Designing a minibinder for a Rieske (2Fe-2S) domain protein

A tryptophan on one of the target's strands is the landmark of this site, which also includes a tyrosine, a histidine, cysteines and several acidic residues. The target is a Rieske (2Fe-2S) domain protein from Thermoprotei. The starting design is an 84-residue minibinder that faces it with helices 1 and 3. All structures and outcomes here are computed, and none is measured.

Target sequence: MVQEEKQYIELSLSEIPNKTPIRKEIGGLRGVLIVRIGDDIYAADDECPHEGCFLSDGYLNDEDRTITCTCHWSTFRLTDGASLTPEVTTKPMRLYRVERRGDRIVILIT

Starting design: SKEERRRMREEIRKVMYSFQSEVEAYGEAHADSENDDPFFDDLFERVLAVLLALADMSEEEIRAELEKLFEALKKQFARRKRRR

Computed backbone of the complex, before any changes:
């Protein structure tokens, strides 16, 4: 807690609903998008590259593994963060590394 | 099929994108509104009508996808209003 509070967050698998994006606050109005699709966990900065929108409020497509922000209709691939809608933005999502240790999920915030 | 569902979602996104200016204009004109449901209910039916004219898919399938998408749209719209 004391020296490097922004290095990771930890939660249990049960805190992450299947196919339902969630947001975890990490201070300073920052949040982390967390998406679970079966055994796969994805994490990213929750701010849409366009101001004022949270990706966790967006539309999840579990078949294609994408999340769509409806503020400007941009779609991002969860596996690498790439924008699939370059006519709207070429900026990717900022992904965070996720480590799973049994029922514990550790997300490295960088 | 998976390919048909993907095409439907892409078509829905394109149609929604075409209404983006109207949604933005509504938000600017009604920044103080406490109930935006009438606007979004009307928009939903208009988008549905466009999609039914363009797509070879059942109304039921289109409506189900559009309901999910409008849930996200309304959430993000409300959050943007609150942050201003």
């Amino acid at each position: 807690m004391v020296q490097e509070e922004k290095q990771y967050i930890e939660l249990s698998l049960s805190e992450i609903p299947n196919k339902t994006p969630i947001r975890k606050e990490i201070g300073g109005l920052r949040g982390v998008l967390i998406v679970r699709i079966g055994d796969d966990i994805y994490a990213a900065d929750d701010e849409c590259p366009h101001e004022g929108c949270f990706l966790s409020d967006g539309y999840l497509n579990d078949e294609d593994r994408t999340i769509t922000c409806t503020c400007h209709w941009s779609t991002f691939r969860l596996t690498d963060g790439a924008s699939l809608t370059p006519e709207v933005t070429t900026k990717p999502m900022r992904l965070y590394r996720v480590e799973r240790r049994g029922d514990r999920i550790v997300i490295l915030i960088t | 099929s998976k390919e048909e569902r993907r095409r439907m979602r892409e078509e829905i996104r394109k149609v929604m994108y075409s209404f983006q200016s109207e949604v933005e204009a509504y938000g600017e004109a009604h920044a103080d509104s406490e109930n935006d449901d009438p606007f979004f209910d009307d928009l939903f039916e208009r988008v549905l009508a466009v999609l039914l004219a363009l797509a070879d898919m059942s109304e039921e399938e289109i409506r189900a996808e559009l309901e999910k998408l409008f849930e996200a749209l309304k959430k993000q719209f409300a959050r943007r209003k609150r942050r201003r």

Each trial alters the best design so far and is compared with it. Replacements are always in the binder.

1. Problem: True or false: with Gln20→Thr/Arg80→Lys, the binder is predicted to bind less well than the starting design. Solution: False; predicted binding improves, and both replacements are carried forward. On helix 1, Gln20 lies against target His72 and Trp73, whereas the shorter threonine touches only His72. On helix 3, Arg80 rests on target Cys71, while lysine just grazes Cys53. Binder Glu24 gains a hydrogen bond to target His72, and binder Arg83 bonds to the backbone of target Gly52. These new bonds may explain the gain, though neither replacement can be credited alone.

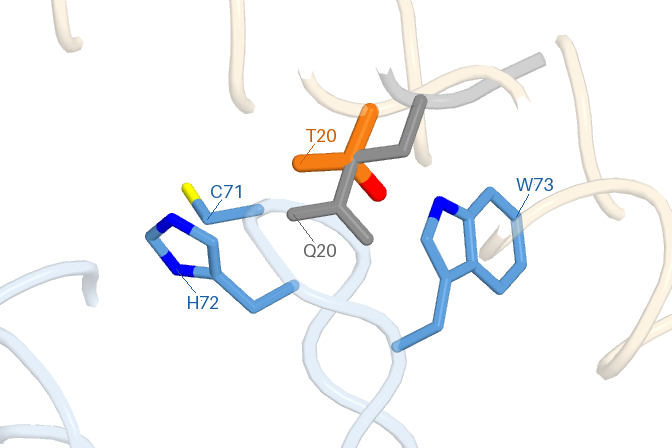
Gln20→Thr beside target Cys71, His72 and Trp73, with the old side chain gray, the new one orange and target residues blue. In every panel, a dashed line is a polar contact in that particular model; the text goes by what most predictions agree on, which may be fewer bonds.

2. Problem: Suppose Glu65→Val/Gln76→Tyr is swapped in. Would that be an upgrade for predicted binding? Solution: No, a large downgrade, with no reliable placement on the target. Both positions are on helix 3. Glu65 has a hydrogen bond to target Tyr59 that valine cannot make. Gln76 nestles among target Asp57, Cys69, Thr70 and Cys71, bonding to Thr70 and the Phe54 backbone. A tyrosine ring may be too bulky for that space.

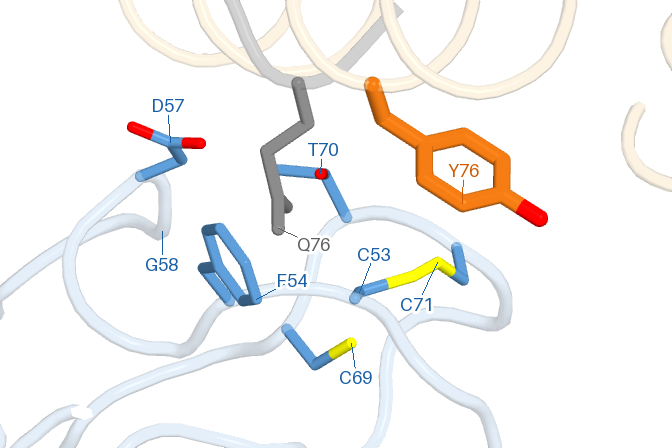
Gln76→Tyr with target Phe54, Asp57, Thr70 and Cys71.

3. Problem: Does Arg13→Ser/Thr20→Met/Leu69→Asp raise predicted affinity? Solution: No, it lowers it sharply, and no dependable complex emerges. Arg13 on helix 1 lies against target Trp73 and Thr85, hydrogen-bonds to the Trp73 backbone and forms a salt bridge with Glu87. Serine has neither that reach nor that charge. Aspartate puts a charge where binder Leu69, on helix 3, covers target Tyr59 and Trp73, which is probably costly. Methionine also adds bulk beside target His72.

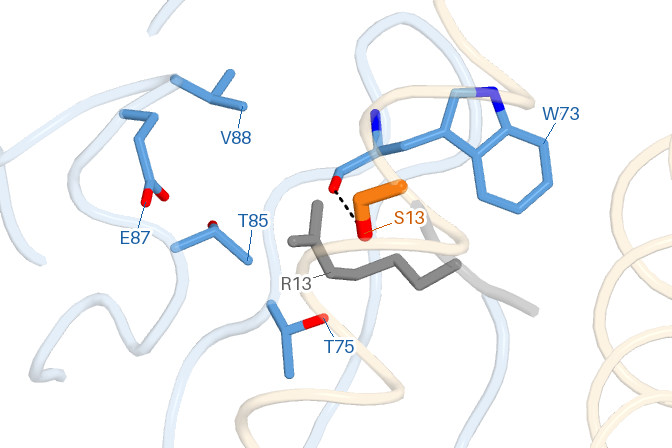
Arg13→Ser with target Trp73, Thr85 and Glu87.

4. Problem: True or false: with Leu73→Phe/Arg79→Ile, the binder is predicted to bind less well than the best design so far. Solution: False; it does about as well, and the pair is not kept. On helix 3, phenylalanine retains leucine's contact with target Thr70 and also reaches Trp73. Isoleucine still touches target Asp57 but gives up arginine's salt bridge to it and the contact with Phe54. Binder Lys75 loses Asp57 too. Added aromatic packing may offset the lost charge pairing.

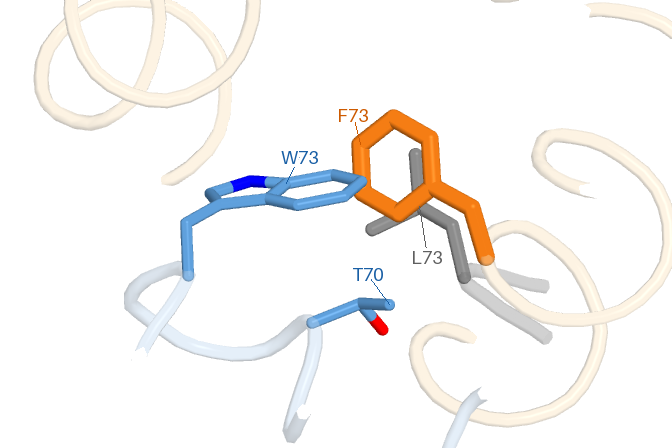
Binder Leu73→Phe with target Thr70 and Trp73.

5. Problem: Suppose Met16→Leu/Tyr17→His is swapped in. Would that be an upgrade for modelled binding? Solution: No, more of a wash, so nothing is carried forward. Both helix 1 positions touch target Trp73 before and after, although histidine loses tyrosine's contact with target Val88. The broad tryptophan ring seems to accept different neighbours here.

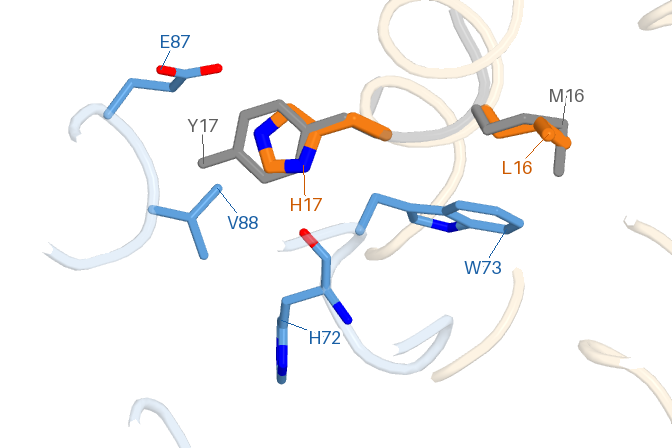
Met16→Leu/Tyr17→His with target His72, Trp73, Glu87 and Val88.

6. Problem: Is Arg13→Lys/Glu24→Gln predicted to be a gain-of-affinity change? Solution: No, it reduces predicted affinity. Lysine stays against target Trp73 and finds a hydrogen bond to Thr75, but loses the Trp73 backbone bond and the Glu87 salt bridge. Further along helix 1, glutamine only brushes target His72, to which Glu24 is hydrogen-bonded, and binder Thr20 also loses His72. Keeping a positive charge at position 13 does not preserve arginine's bonds, perhaps because lysine lacks its forked tip.

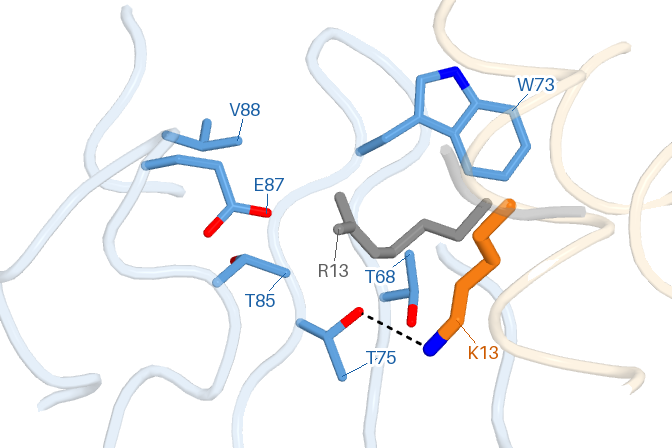
Arg13→Lys with target Trp73, Thr75, Thr85 and Glu87.

7. Problem: True or false: Arg9→Leu/Ala72→Glu/Gln76→Arg leaves predicted binding weaker than in the best design so far. Solution: True, far weaker, with no trustworthy binding arrangement. Arg9 on helix 1 forms salt bridges with target Glu63 and Asp64, which leucine cannot do. On helix 3, Ala72 sits close against target Gly58 and Tyr59, and Gln76 is enclosed beside Thr70. Longer, charged side chains at these two positions may hold the helix away.

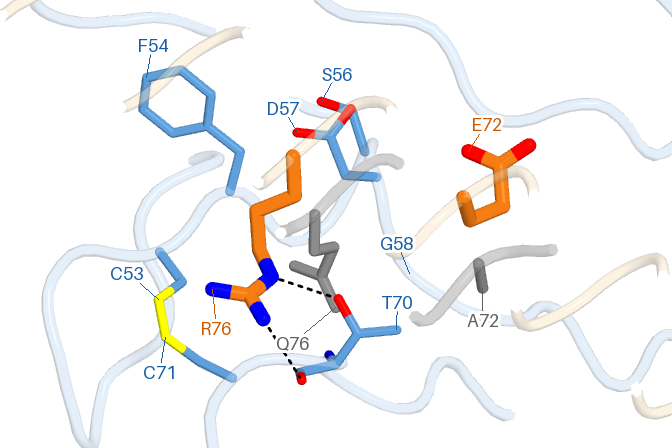
Ala72→Glu/Gln76→Arg with target Phe54, Asp57, Gly58, Thr70 and Cys71.

8. Problem: Suppose Arg13→Glu/Ala72→Gly/Arg79→Thr is swapped in. Would predicted binding be upgraded? Solution: No, heavily downgraded, and the binder's position becomes uncertain. Glutamate at 13 would be expected to repel target Glu87, arginine's partner. Glycine removes the methyl group resting on target Gly58 and Tyr59 and may loosen helix 3. Threonine cannot reproduce Arg79's salt bridge to target Asp57, though losing that bridge is tolerated in trial 4.

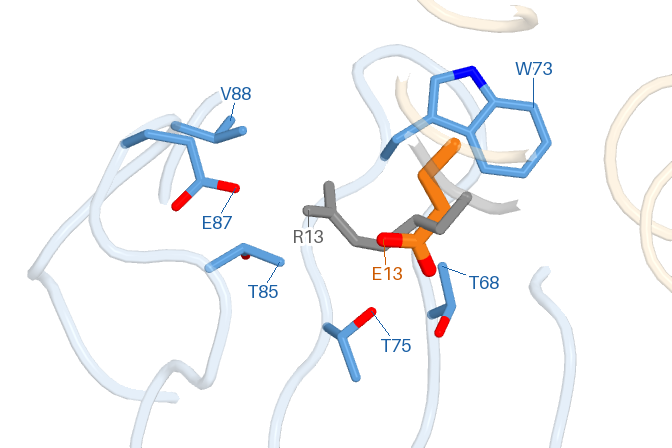
Arg13→Glu with target Trp73, Thr85 and Glu87.

9. Problem: Does Lys75→Pro/Arg83→Phe increase computed affinity? Solution: No, it falls steeply. Lys75 pairs with target Asp57, while Arg83 touches target Phe54 and bonds to the Gly52 backbone. Neither new residue keeps a stable contact. Proline probably distorts helix 3, which would fit the loss of contact between binder Ala72 and target Gly58 and between binder Leu73 and target Thr70. Binder Arg13 also loses its bond to the target Trp73 backbone.

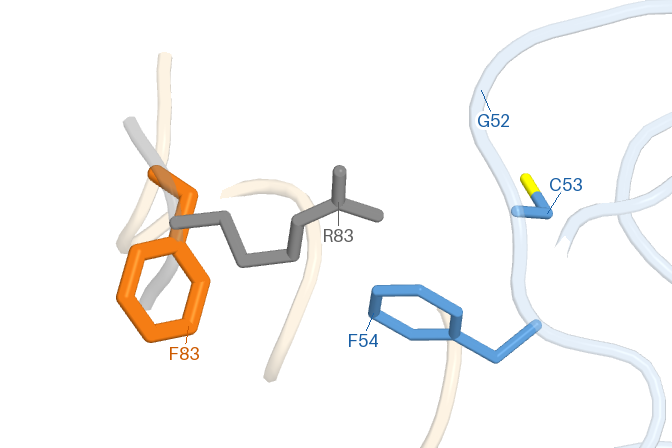
Arg83→Phe with target Gly52, Cys53 and Phe54.

10. Problem: True or false: with Met16→Leu/Arg83→Ala, modelled binding falls below that of the best design so far. Solution: False; it stays about level, and the pair is not adopted. Leucine again takes over methionine's contact with target Trp73. Alanine gives up target Gly52 and Phe54, and binder Gln76 loses its bonds to the target backbone while picking up Cys53. The contacts of Arg83, at the binder's tip, appear dispensable.

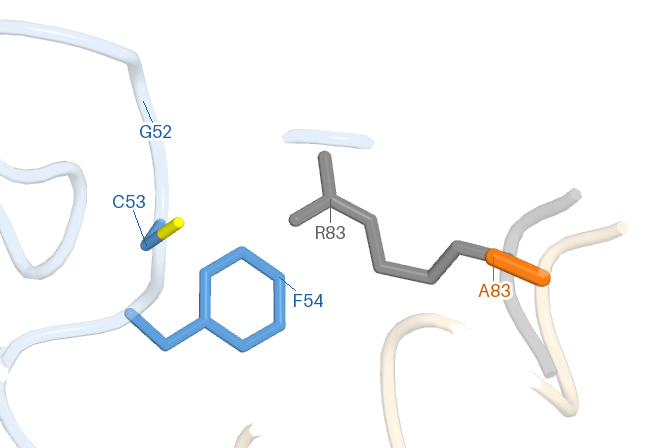
Arg83→Ala with target Gly52, Cys53 and Phe54.

11. Problem: Suppose Tyr17→Gln/Ala55→Ser/Gln76→Thr is swapped in. Would that be an upgrade for predicted binding? Solution: Yes, an upgrade, and all three are carried forward. Glutamine at 17 keeps target Trp73 but not Val88. Position 55, in a binder loop, has no lasting target contact in either form. Threonine at 76 keeps a hydrogen bond to target Thr70 and touches Cys71, shedding glutamine's other contacts. The contacts alone do not explain the gain, though a compact polar residue may fit this space more easily.

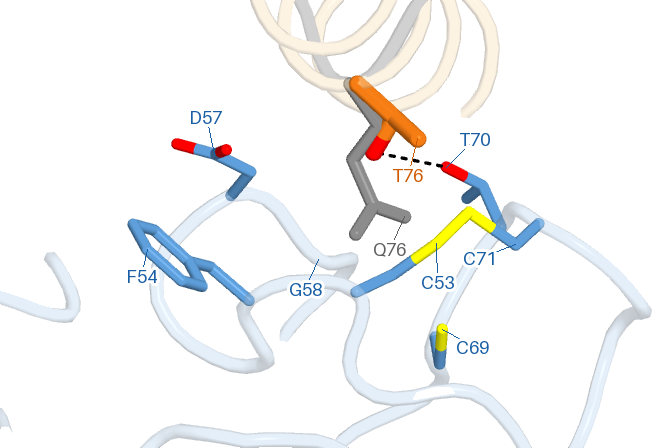
Gln76→Thr with target Phe54, Asp57, Thr70 and Cys71.

12. Problem: Is Arg9→Pro/Ser21→Gly/Arg83→Ala a gain-of-affinity change in the predictions? Solution: No, predicted affinity drops greatly. Proline loses Arg9's contact with target Asn61 and its salt bridges to Glu63 and Asp64. Position 21 has no regular target partner before or after, and Arg83 has only a faint contact with target Gly52 to lose. Since alanine at 83 is tolerated in trial 10, the likelier causes are the lost charge at 9 and the weakening of helix 1 by proline and glycine.

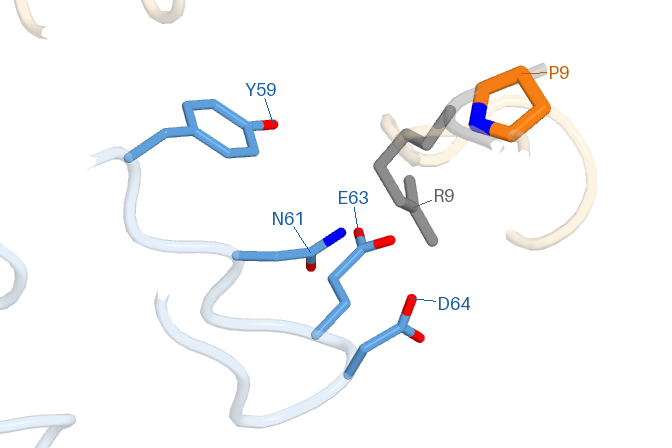
Arg9→Pro with target Asn61, Glu63 and Asp64.

13. Problem: True or false: with Arg13→Asn/Glu65→Leu, the binder is predicted to hold the target less well than the best design so far. Solution: False; it does about equally well, and the pair is not retained. Asparagine keeps the hydrogen bond to the target Trp73 backbone but loses Glu87. Binder Gln17 now bonds to both, which may compensate. Leucine at 65 trades a hydrogen bond to target Tyr59 for nonpolar contact with it.

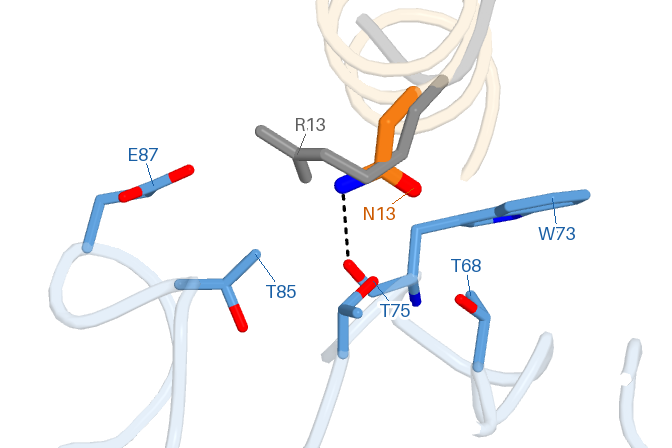
Arg13→Asn with target Trp73, Thr85 and Glu87.

14. Problem: Suppose Arg13→Tyr/Lys80→Trp is swapped in. Would that be an upgrade for computed binding? Solution: No, a downgrade. Tyrosine lies against target Tyr59 and Trp73, but both the Trp73 backbone bond and the Glu87 salt bridge disappear. Tryptophan at 80 finds no stable partner, whereas lysine touches target Cys71. Aromatic bulk seems a poor exchange for these interactions.

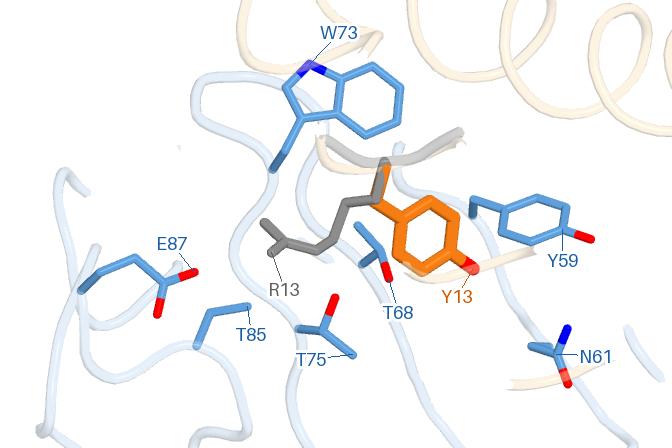
Arg13→Tyr with target Tyr59, Trp73 and Glu87.

15. Problem: Does Arg9→Lys/Leu69→Met raise predicted affinity? Solution: Yes, by a large margin, and both are carried forward. Lysine keeps the salt bridge to target Glu63 while giving up Asn61 and Asp64. Methionine, like leucine, covers target Tyr59 and Trp73. The binder gains contacts elsewhere: Thr20 returns to target His72, Leu73 reaches target Trp73, and the Ala72 backbone hydrogen-bonds to target Thr70. Flexible methionine may let helix 3 settle more closely, but its effect cannot be separated from lysine's.

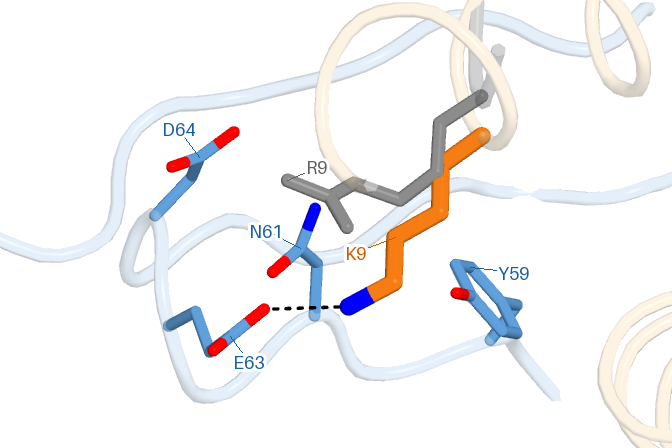
Arg9→Lys with target Asn61, Glu63 and Asp64.

16. Problem: True or false: Gln17→Val/Ala72→His makes predicted binding weaker than in the best design so far. Solution: True, much weaker. Valine touches target Trp73 as glutamine does. Histidine keeps alanine's contacts and adds hydrogen bonds to the backbone of target Asp57 and Gly58. However, binder Lys9 loses target Glu63, binder Lys68 loses Tyr59, and binder Leu73 loses Thr70. The larger ring may gain its local bonds by shifting the rest of the binder.

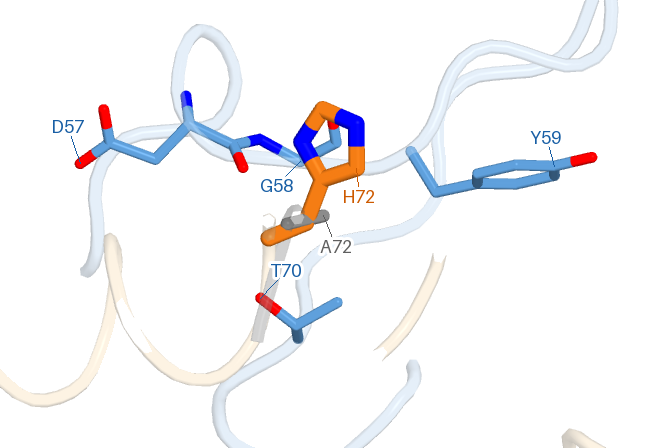
Binder Ala72→His with target Asp57, Gly58, Tyr59 and Thr70.

17. Problem: Suppose Glu65→Ser/Lys68→Leu/Leu73→Ile is swapped in. Would that be an upgrade for predicted binding? Solution: No, a major downgrade, and the binder sits differently on the target. Glu65 and Lys68 both rest on target Tyr59, whereas serine ends up at target Thr85 and Glu87, and leucine at Leu84. Isoleucine at 73 touches target Tyr59 and Trp73, where leucine touches Thr70 and Trp73. The long side chains around Tyr59 may help hold helix 3 in register.

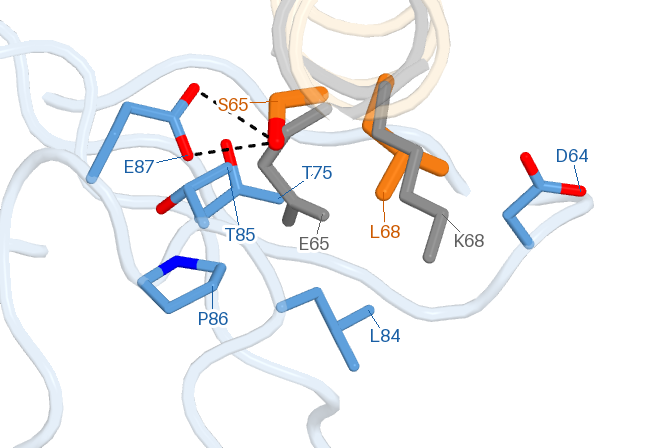
Glu65→Ser/Lys68→Leu with target Leu84, Thr85 and Glu87, the old binder overlaid on the new pose.

The best design overall comes from trial 15. It carries Arg9→Lys/Tyr17→Gln/Gln20→Thr/Ala55→Ser/Leu69→Met/Gln76→Thr/Arg80→Lys and is predicted to bind far better than the start, with a confidently modelled interface.

Final design: SKEERRRMKEEIRKVMQSFTSEVEAYGEAHADSENDDPFFDDLFERVLAVLLALSDMSEEEIRAELEKMFEALKKTFARKKRRR

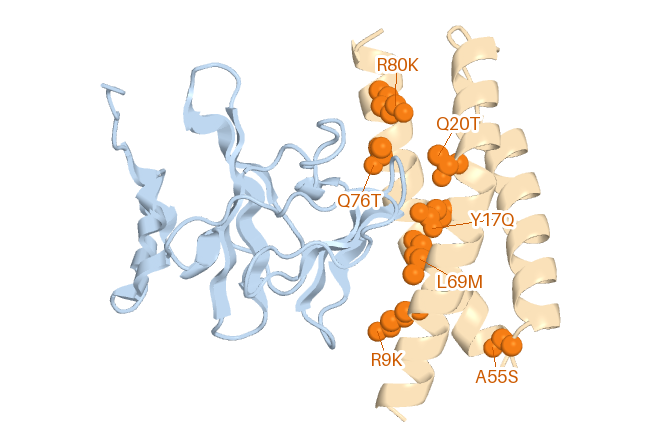
The final complex, with the target pale blue, the binder pale orange and side chains that differ from the start as orange spheres.

The predictions favor a binder that covers target Trp73 and Tyr59 with nonpolar side chains: methionine at binder position 69, leucine at 73, and methionine or leucine at 16. Long side chains at 65 and 68 complete the packing on Tyr59. Where helix 3 passes target Gly58 and Thr70, they favor small residues, with alanine at 72 and threonine at 76.

Around this core, the favored contacts are polar. Binder Arg13 bonds to the target Trp73 backbone and Glu87, and asparagine there holds level in a design where Gln17 helps make those bonds. Binder Lys9 pairs with target Glu63, binder Thr20 and Glu24 meet His72, and binder Arg79 pairs with Asp57, although positions 79 and 83 appear more forgiving.

The predictions disfavor proline or glycine within the helices, acidic residues at 13 or 69, loss of the positive charge at 9, and large side chains at 72 or 76. Because every trial combines replacements, these preferences for single positions remain inferences.